The target is a DUF2116 family Zn-ribbon domain-containing protein from Bacteroidota, possibly just one domain of it. The site lay mostly on strands and loops, combining glutamates, lysines and tyrosines. The binder was a nanobody, with binding loops CDR1, CDR2 and CDR3.

Target sequence: MEKVCKECGDKFAGRSDAKFCSDQCRSSFNNKENGYQSSYVRKINAVLRRNRKILSDLNTAEGTEVTASELGRKGFDFEFFTTTYTTPKGEMYQYCYDQGYIEKEPDVFVLVSMEDYD

Starting nanobody: QVQLVESGGGLVQPGGSLRLSCAASGFIFRIYAMGWYRQAPGKQRELVARFYSNGNTYYADSVKGRFTISGDNAKNTVYLQMNSLKPEDTAVYYCNAREIIRGYISTVEDYWGQGTQVTVSS

Modelled complex:
Amino acid sequence: MEKVCKECGDKFAGRSDAKFCSDQCRSSFNNKENGYQSSYVRKINAVLRRNRKILSDLNTAEGTEVTASELGRKGFDFEFFTTTYTTPKGEMYQYCYDQGYIEKEPDVFVLVSMEDYD
Amino acid sequence: QVQLVESGGGLVQPGGSLRLSCAASGFIFRIYAMGWYRQAPGKQRELVARFYSNGNTYYADSVKGRFTISGDNAKNTVYLQMNSLKPEDTAVYYCNAREIIRGYISTVEDYWGQGTQVTVSS
Repeated sequence: MEKVCKECGDKFAGRSDAKFCSDQCRSSFNNKENGYQSSYVRKINAVLRRNRKILSDLNTAEGTEVTASELGRKGFDFEFFTTTYTTPKGEMYQYCYDQGYIEKEPDVFVLVSMEDYD
Repeated sequence: QVQLVESGGGLVQPGGSLRLSCAASGFIFRIYAMGWYRQAPGKQRELVARFYSNGNTYYADSVKGRFTISGDNAKNTVYLQMNSLKPEDTAVYYCNAREIIRGYISTVEDYWGQGTQVTVSS
């Protein structure tokens, strides 16, 4: 049965489930797919790690408070965090891994951290 | 927990002065900051001034140069000296104490006094 290769577009004979004319075309197609997915994941991970480091570096003493401008000057991205925690009173915390914050007043962010993981 | 008792409010003419006091009791050894908020009728409660255990202070722009916050760690007390009072300073003033509750997820806890009325009127 004649089939069309998904990578190069050449006709080839193959099984009904065959998608590529050769191992070379299959590898090239899969590498493009894996490279894109890996790059996107690495980009998001880099933003999250940078956010965590910014929070950790600023949180030098218990009760450290910062402004949005101070965070922004360090390159902090407010759209990326790993989790949120909402207290019974309805106050929401954002955490980048083990480093977190809450806006307690307009433009007053109190920095918090989780206790050491085991 | 932490209990806060305010005093020193009252009625004063424009340009006058008042001194607010707030004494903390209970489990106070982890309080890292104490301060004053105020709420006028029909307005949101706003931070006025805060005194931190390391000696740092914060003032809202509307009160800078007129209000001075200070603390007495030996008495677990914070004071707000309010000078050059204006009618727009009229509000209920609330004492606040703030701590970090450490845990697997750490949080910020606020404790509040009952409030004291400050009225600036000719």

Numbering runs sequentially along each chain rather than by an antibody scheme. All structures and effects on binding were computed, not measured. Each round applied swaps to the incumbent, the best design so far.

## Round 1: Y104L+D110Y

With Y104L+D110Y in CDR3, computed binding went down. Binder L104 packed against target Y117, which the tyrosine had only grazed, but binder Y110 traded a salt bridge with target K104 for packing. Losing that charge pair may have outweighed the new contacts.

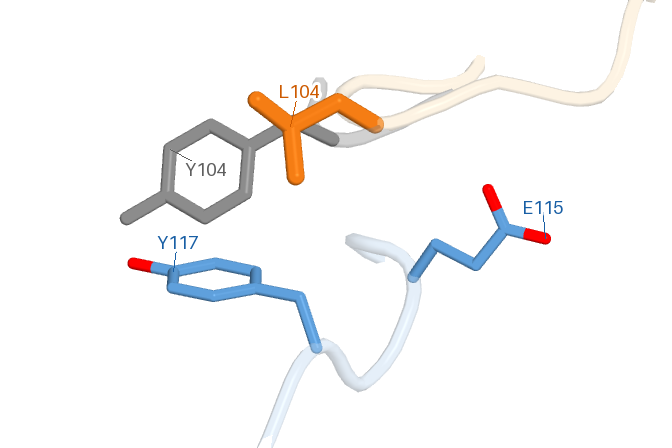
Y104L near target E115 and Y117, with the old side chain gray, the new one orange and target residues blue. Only one of the repeated predictions is pictured each time, with dashes for its possible hydrogen bonds; the description keeps to bonds found in a majority of the models.

## Round 2: R102K+Y104R

The CDR3 pair R102K+Y104R brought a predicted gain and became the incumbent. Binder K102 rested against target E115 instead of forming a salt bridge with target E62, while R104 remained peripheral. These contacts do not explain the gain, though added positive charge might suit the nearby acidic residues.

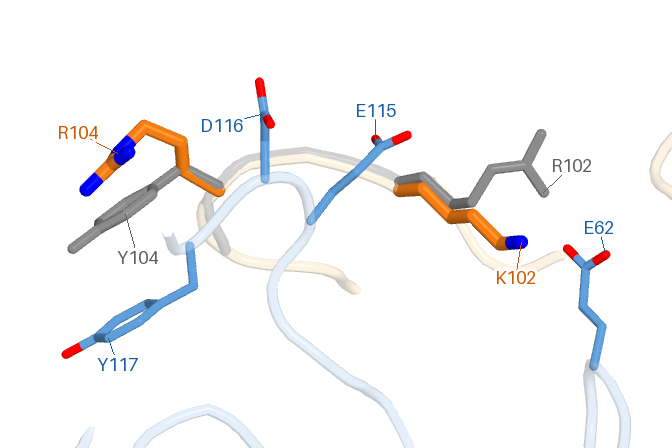
R102K+Y104R near target E62, E115, D116 and Y117.

## Round 3: Y32S+Y52R+R98M

Y32S+Y52R+R98M, one swap in each CDR, lowered computed binding. Binder S32 lost the tyrosine's hydrogen bond to target E65, and neutral M98 lost the arginine's salt bridges to target E65 and E105. Binder R52 paired with target E65, apparently without compensating.

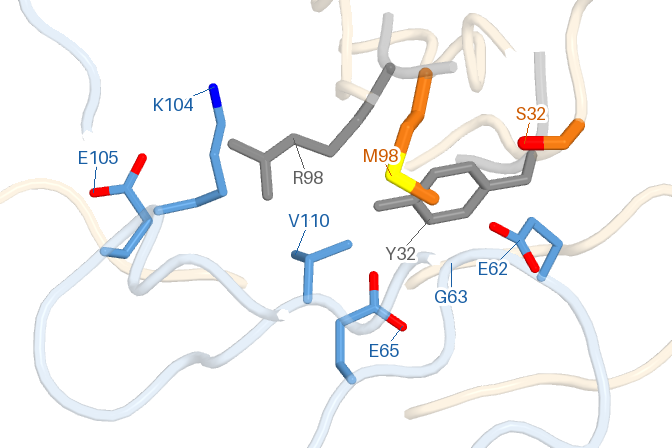
R98M and Y32S near target E62, E65, K104 and E105.

## Round 4: I100V+K102R

Computed binding held about level after I100V+K102R in CDR3, so the incumbent stayed. The smaller binder V100 kept touching target E62 but lost target V112, while R102 formed salt bridges with target E62 and E115. The effects may have cancelled, or both may have been minor.

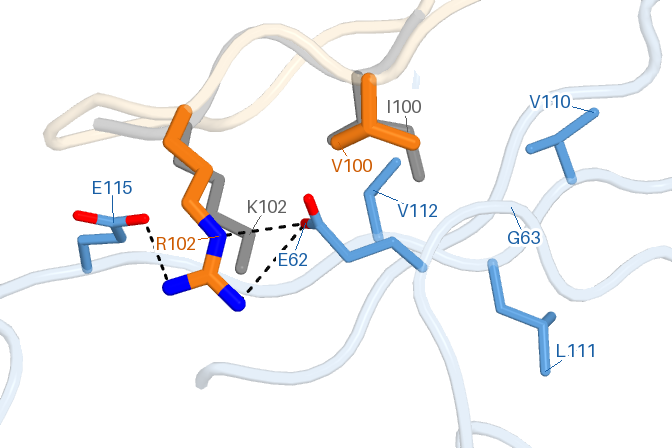
I100V+K102R near target E62, V112 and E115.

## Round 5: I100F+V108Y

I100F+V108Y in CDR3 produced a large predicted loss, with no reliable docking. Binder I100 had packed against target E62 and V112, and binder V108 against target K104 and V110. Aromatic rings may have been too bulky for one or both spaces.

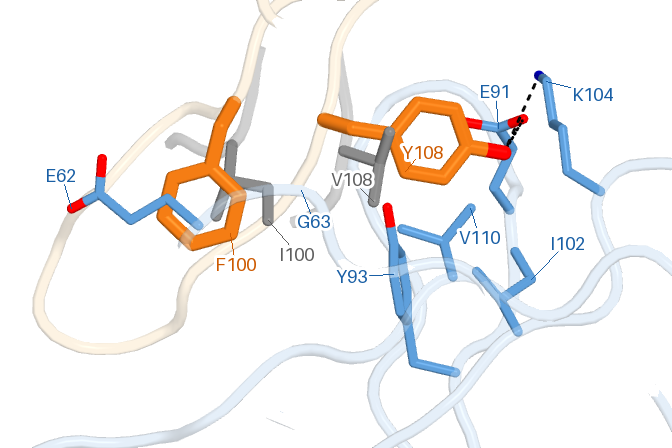
I100F+V108Y near target E62, Y93, K104 and V110.

## Round 6: Y32H+I100Y+S106F

With Y32H+I100Y+S106F, spanning CDR1 and CDR3, computed binding went far down, and the nanobody's placement became uncertain. Binder Y32 had hydrogen-bonded to target E65, and the small S106 to target Y95 and the backbone of S113. Rings at binder positions 100 and 106 could have crowded this close approach.

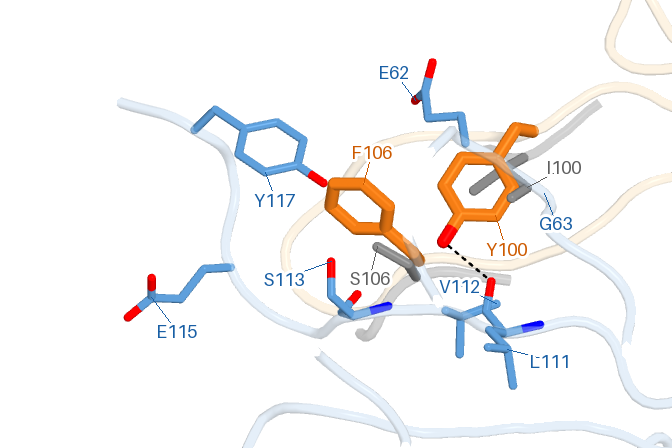
S106F and I100Y near target E62, V112 and S113.

## Round 7: G103L+V108I

A steep predicted loss followed G103L+V108I in CDR3, leaving no trustworthy complex. Binder G103 had made a backbone hydrogen bond with target E115, and binder V108 had bonded through its backbone to target Y93. Glycine permits backbone shapes that leucine disfavors, and even isoleucine's extra carbon might not have fitted.

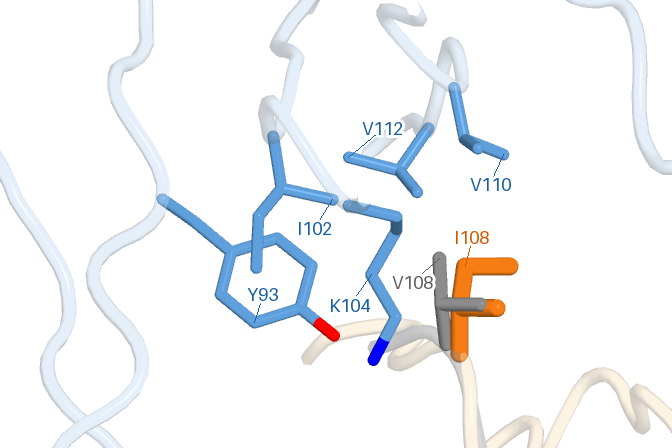
V108I near target Y93, K104 and V110.

## Round 8: R50N+R98D+I105Y

R50N+R98D+I105Y, in CDR2 and CDR3, sent computed binding down sharply, and no clear binding mode emerged. Binder R50 and R98 had both paired with target E105, R98 also with target E65, while binder I105 had packed against target Y85, Y95 and M114. Removing both arginines and introducing an acid beside glutamates was the likeliest cause.

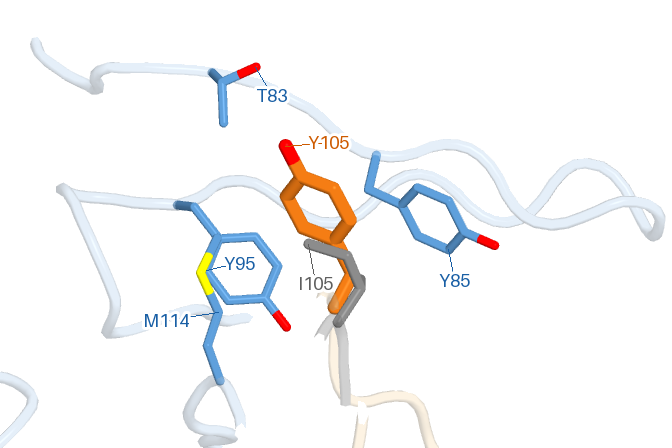
I105Y near target T83, Y85, Y95 and M114.

## Round 9: Y52Q

On its own, Y52Q in CDR2 raised computed binding and was carried forward. The glutamine still touched target E65, though without the tyrosine's hydrogen bond, and binder R50 switched its salt bridge from target E105 to E65. The slimmer side chain may have made room for that pairing.

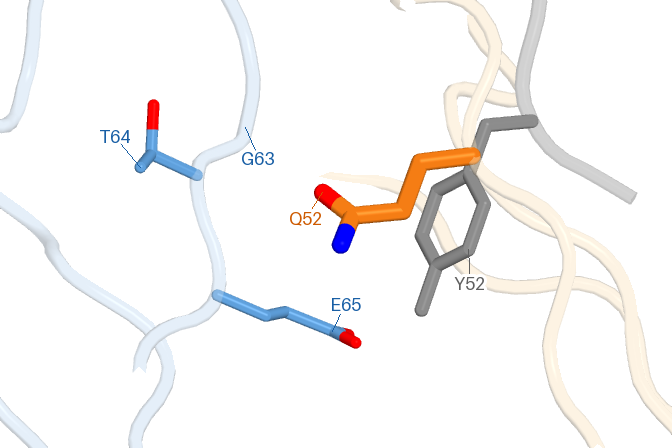
Y52Q near target G63, T64 and E65.

## Round 10: N56F+I105Y

Computed binding went up with N56F+I105Y, in CDR2 and CDR3, giving a new incumbent. Binder position 56 made no lasting contact before or after. Binder Y105 met the same target residues as isoleucine, Y85, Y95 and M114, perhaps covering them better with its ring. Neither swap was isolated, but I105Y alone seemed unlikely to explain round 8.

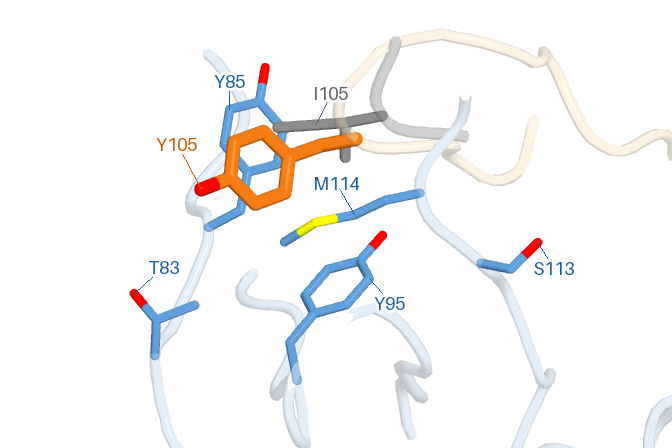
I105Y near target Y85, Y95, S113 and M114.

## Round 11: G103R+S106R

G103R+S106R in CDR3 gave a large predicted loss and no dependable arrangement of the chains. Binder G103 and S106 had held the loop to the target backbone at E115 and S113. As in rounds 6 and 7, long or bulky side chains may have prevented that fit, here despite their favorable charge.

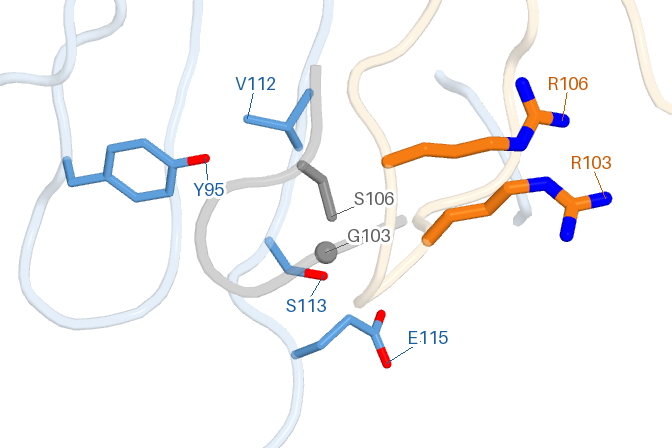
G103R+S106R, laid onto the earlier design's pose, near target Y95, V112, S113 and E115.

## Round 12: K102Y+Y105D

After K102Y+Y105D in CDR3, computed binding dropped a long way. Binder Y102 made a hydrogen bond to target E62 where lysine had by then formed a salt bridge. Binder D105 kept contact with target Y85 but lost Y95 and M114. A short, charged side chain probably suited this largely hydrophobic patch poorly.

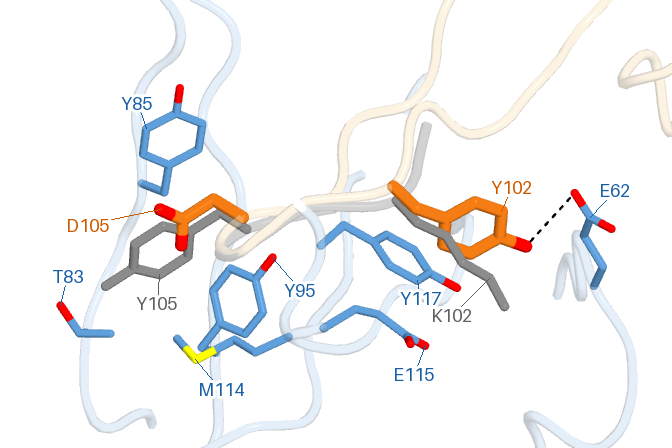
K102Y+Y105D near target E62, Y85, Y95 and M114.

## Round 13: R98W+R104A+Y105I

The CDR3 swaps R98W+R104A+Y105I led to a heavy predicted loss. Binder W98 packed against target K104 and V110 but could not replace the salt bridges to target E65 and E105. Binder A104 lost its hold on target E115 and Y117, and binder I105 reached only target Y85. Since isoleucine had served in earlier incumbents, the missing arginines were the stronger suspects.

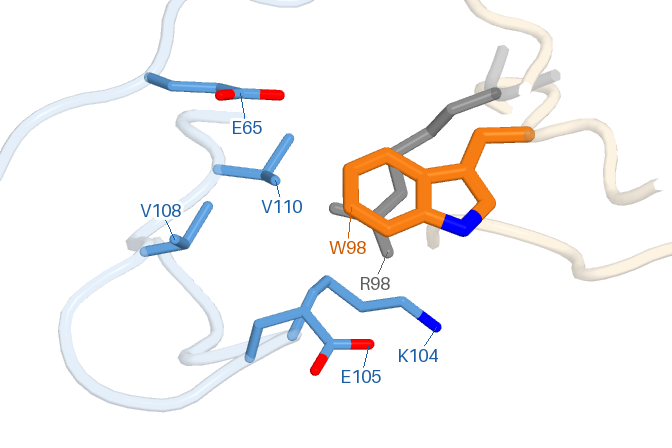
R98W near target E65, K104, E105 and V110.

## Round 14: R50H+R98Y

R50H+R98Y, in CDR2 and CDR3, drove computed binding far down, and the complex could not be modelled with confidence. Both binder arginines had formed salt bridges with target E65, and R98 also with target E105. Tyrosine and mostly neutral histidine presumably could not satisfy these acids.

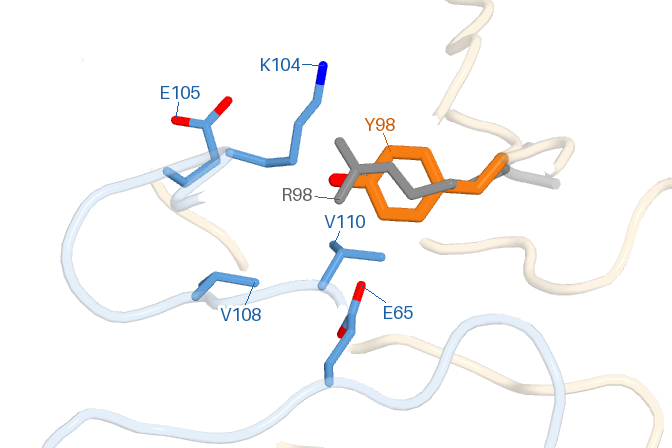
R98Y near target E65, K104 and E105.

## Round 15: Y32P

Y32P in CDR1 left computed binding essentially unchanged and was not kept. Proline merely brushed target E62, giving up the tyrosine's packing and hydrogen bond with target E65. Binder Y32 thus looked dispensable here, which pointed toward the accompanying swaps in rounds 3 and 6.

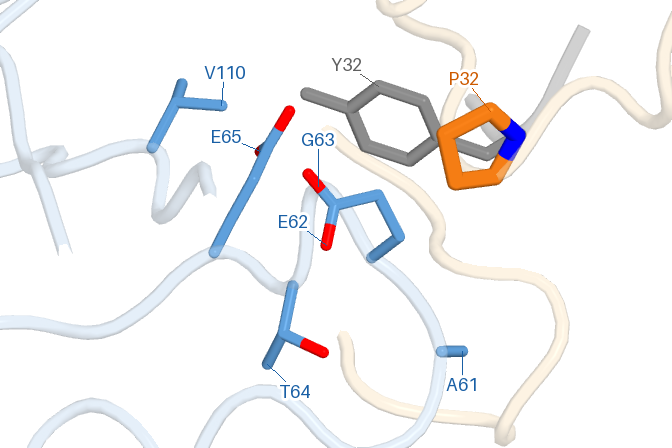
Y32P near target E62, G63 and E65.

## Round 16: R30S+I100L+T107S

R30S+I100L+T107S, in CDR1 and CDR3, delivered a predicted gain and replaced the incumbent. Binder position 30 made no stable contact either way. Binder L100 packed against target E62 and V112, which isoleucine had only skimmed in the preceding incumbent, while S107 kept target Y93 but lost Y85. Binder F56 also settled against target E65 and V66. Better packing may have helped, though no swap was tested alone.

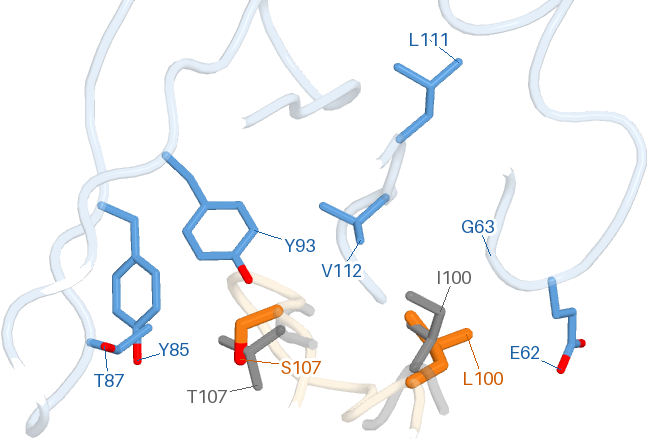
I100L+T107S near target E62, Y85, Y93 and V112.

## What the target wants

The best design carried R30S+Y52Q+N56F+I100L+R102K+Y104R+I105Y+T107S. Its computed binding was far above the start's, and its interface was modelled with confidence.

Final nanobody: QVQLVESGGGLVQPGGSLRLSCAASGFIFSIYAMGWYRQAPGKQRELVARFQSNGFTYYADSVKGRFTISGDNAKNTVYLQMNSLKPEDTAVYYCNARELIKGRYSSVEDYWGQGTQVTVSS

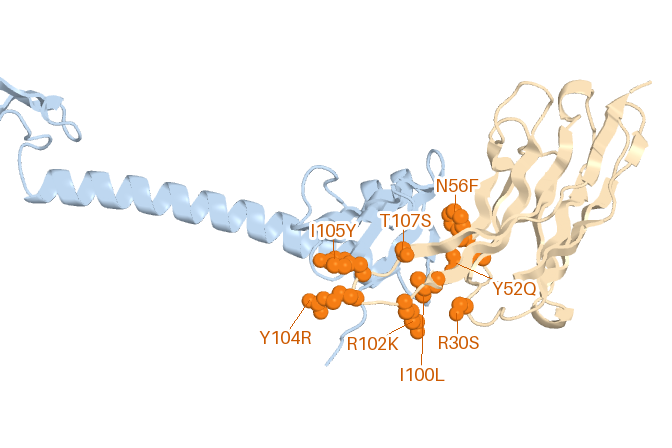
The whole final complex, with the target pale blue, the binder pale orange and side chains that differ from the start as orange spheres.

The predictions favored positive charge facing the target's glutamates: binder R98 between target E65 and E105, binder R50 beside target E65, and lysine or arginine at binder 102 near target E62 and E115. Glutamine was preferred to tyrosine at binder 52, the only gain traced to a single swap. Binder D110 appeared worth keeping opposite target K104.

For packing, they favored tyrosine at binder 105, or otherwise isoleucine, against target Y85, Y95 and M114. Aliphatic side chains suited binder 100, near target E62 and V112, and binder 108, against target K104 and V110. Small binder residues G103 and S106 seemed to let CDR3 reach the target backbone.

The predictions argued against replacing binder R98, putting an acid at binder 105, placing rings at binder 100, or enlarging binder 103, 106 or 108. Each of those changes came with other swaps, so these cautions remain inferences.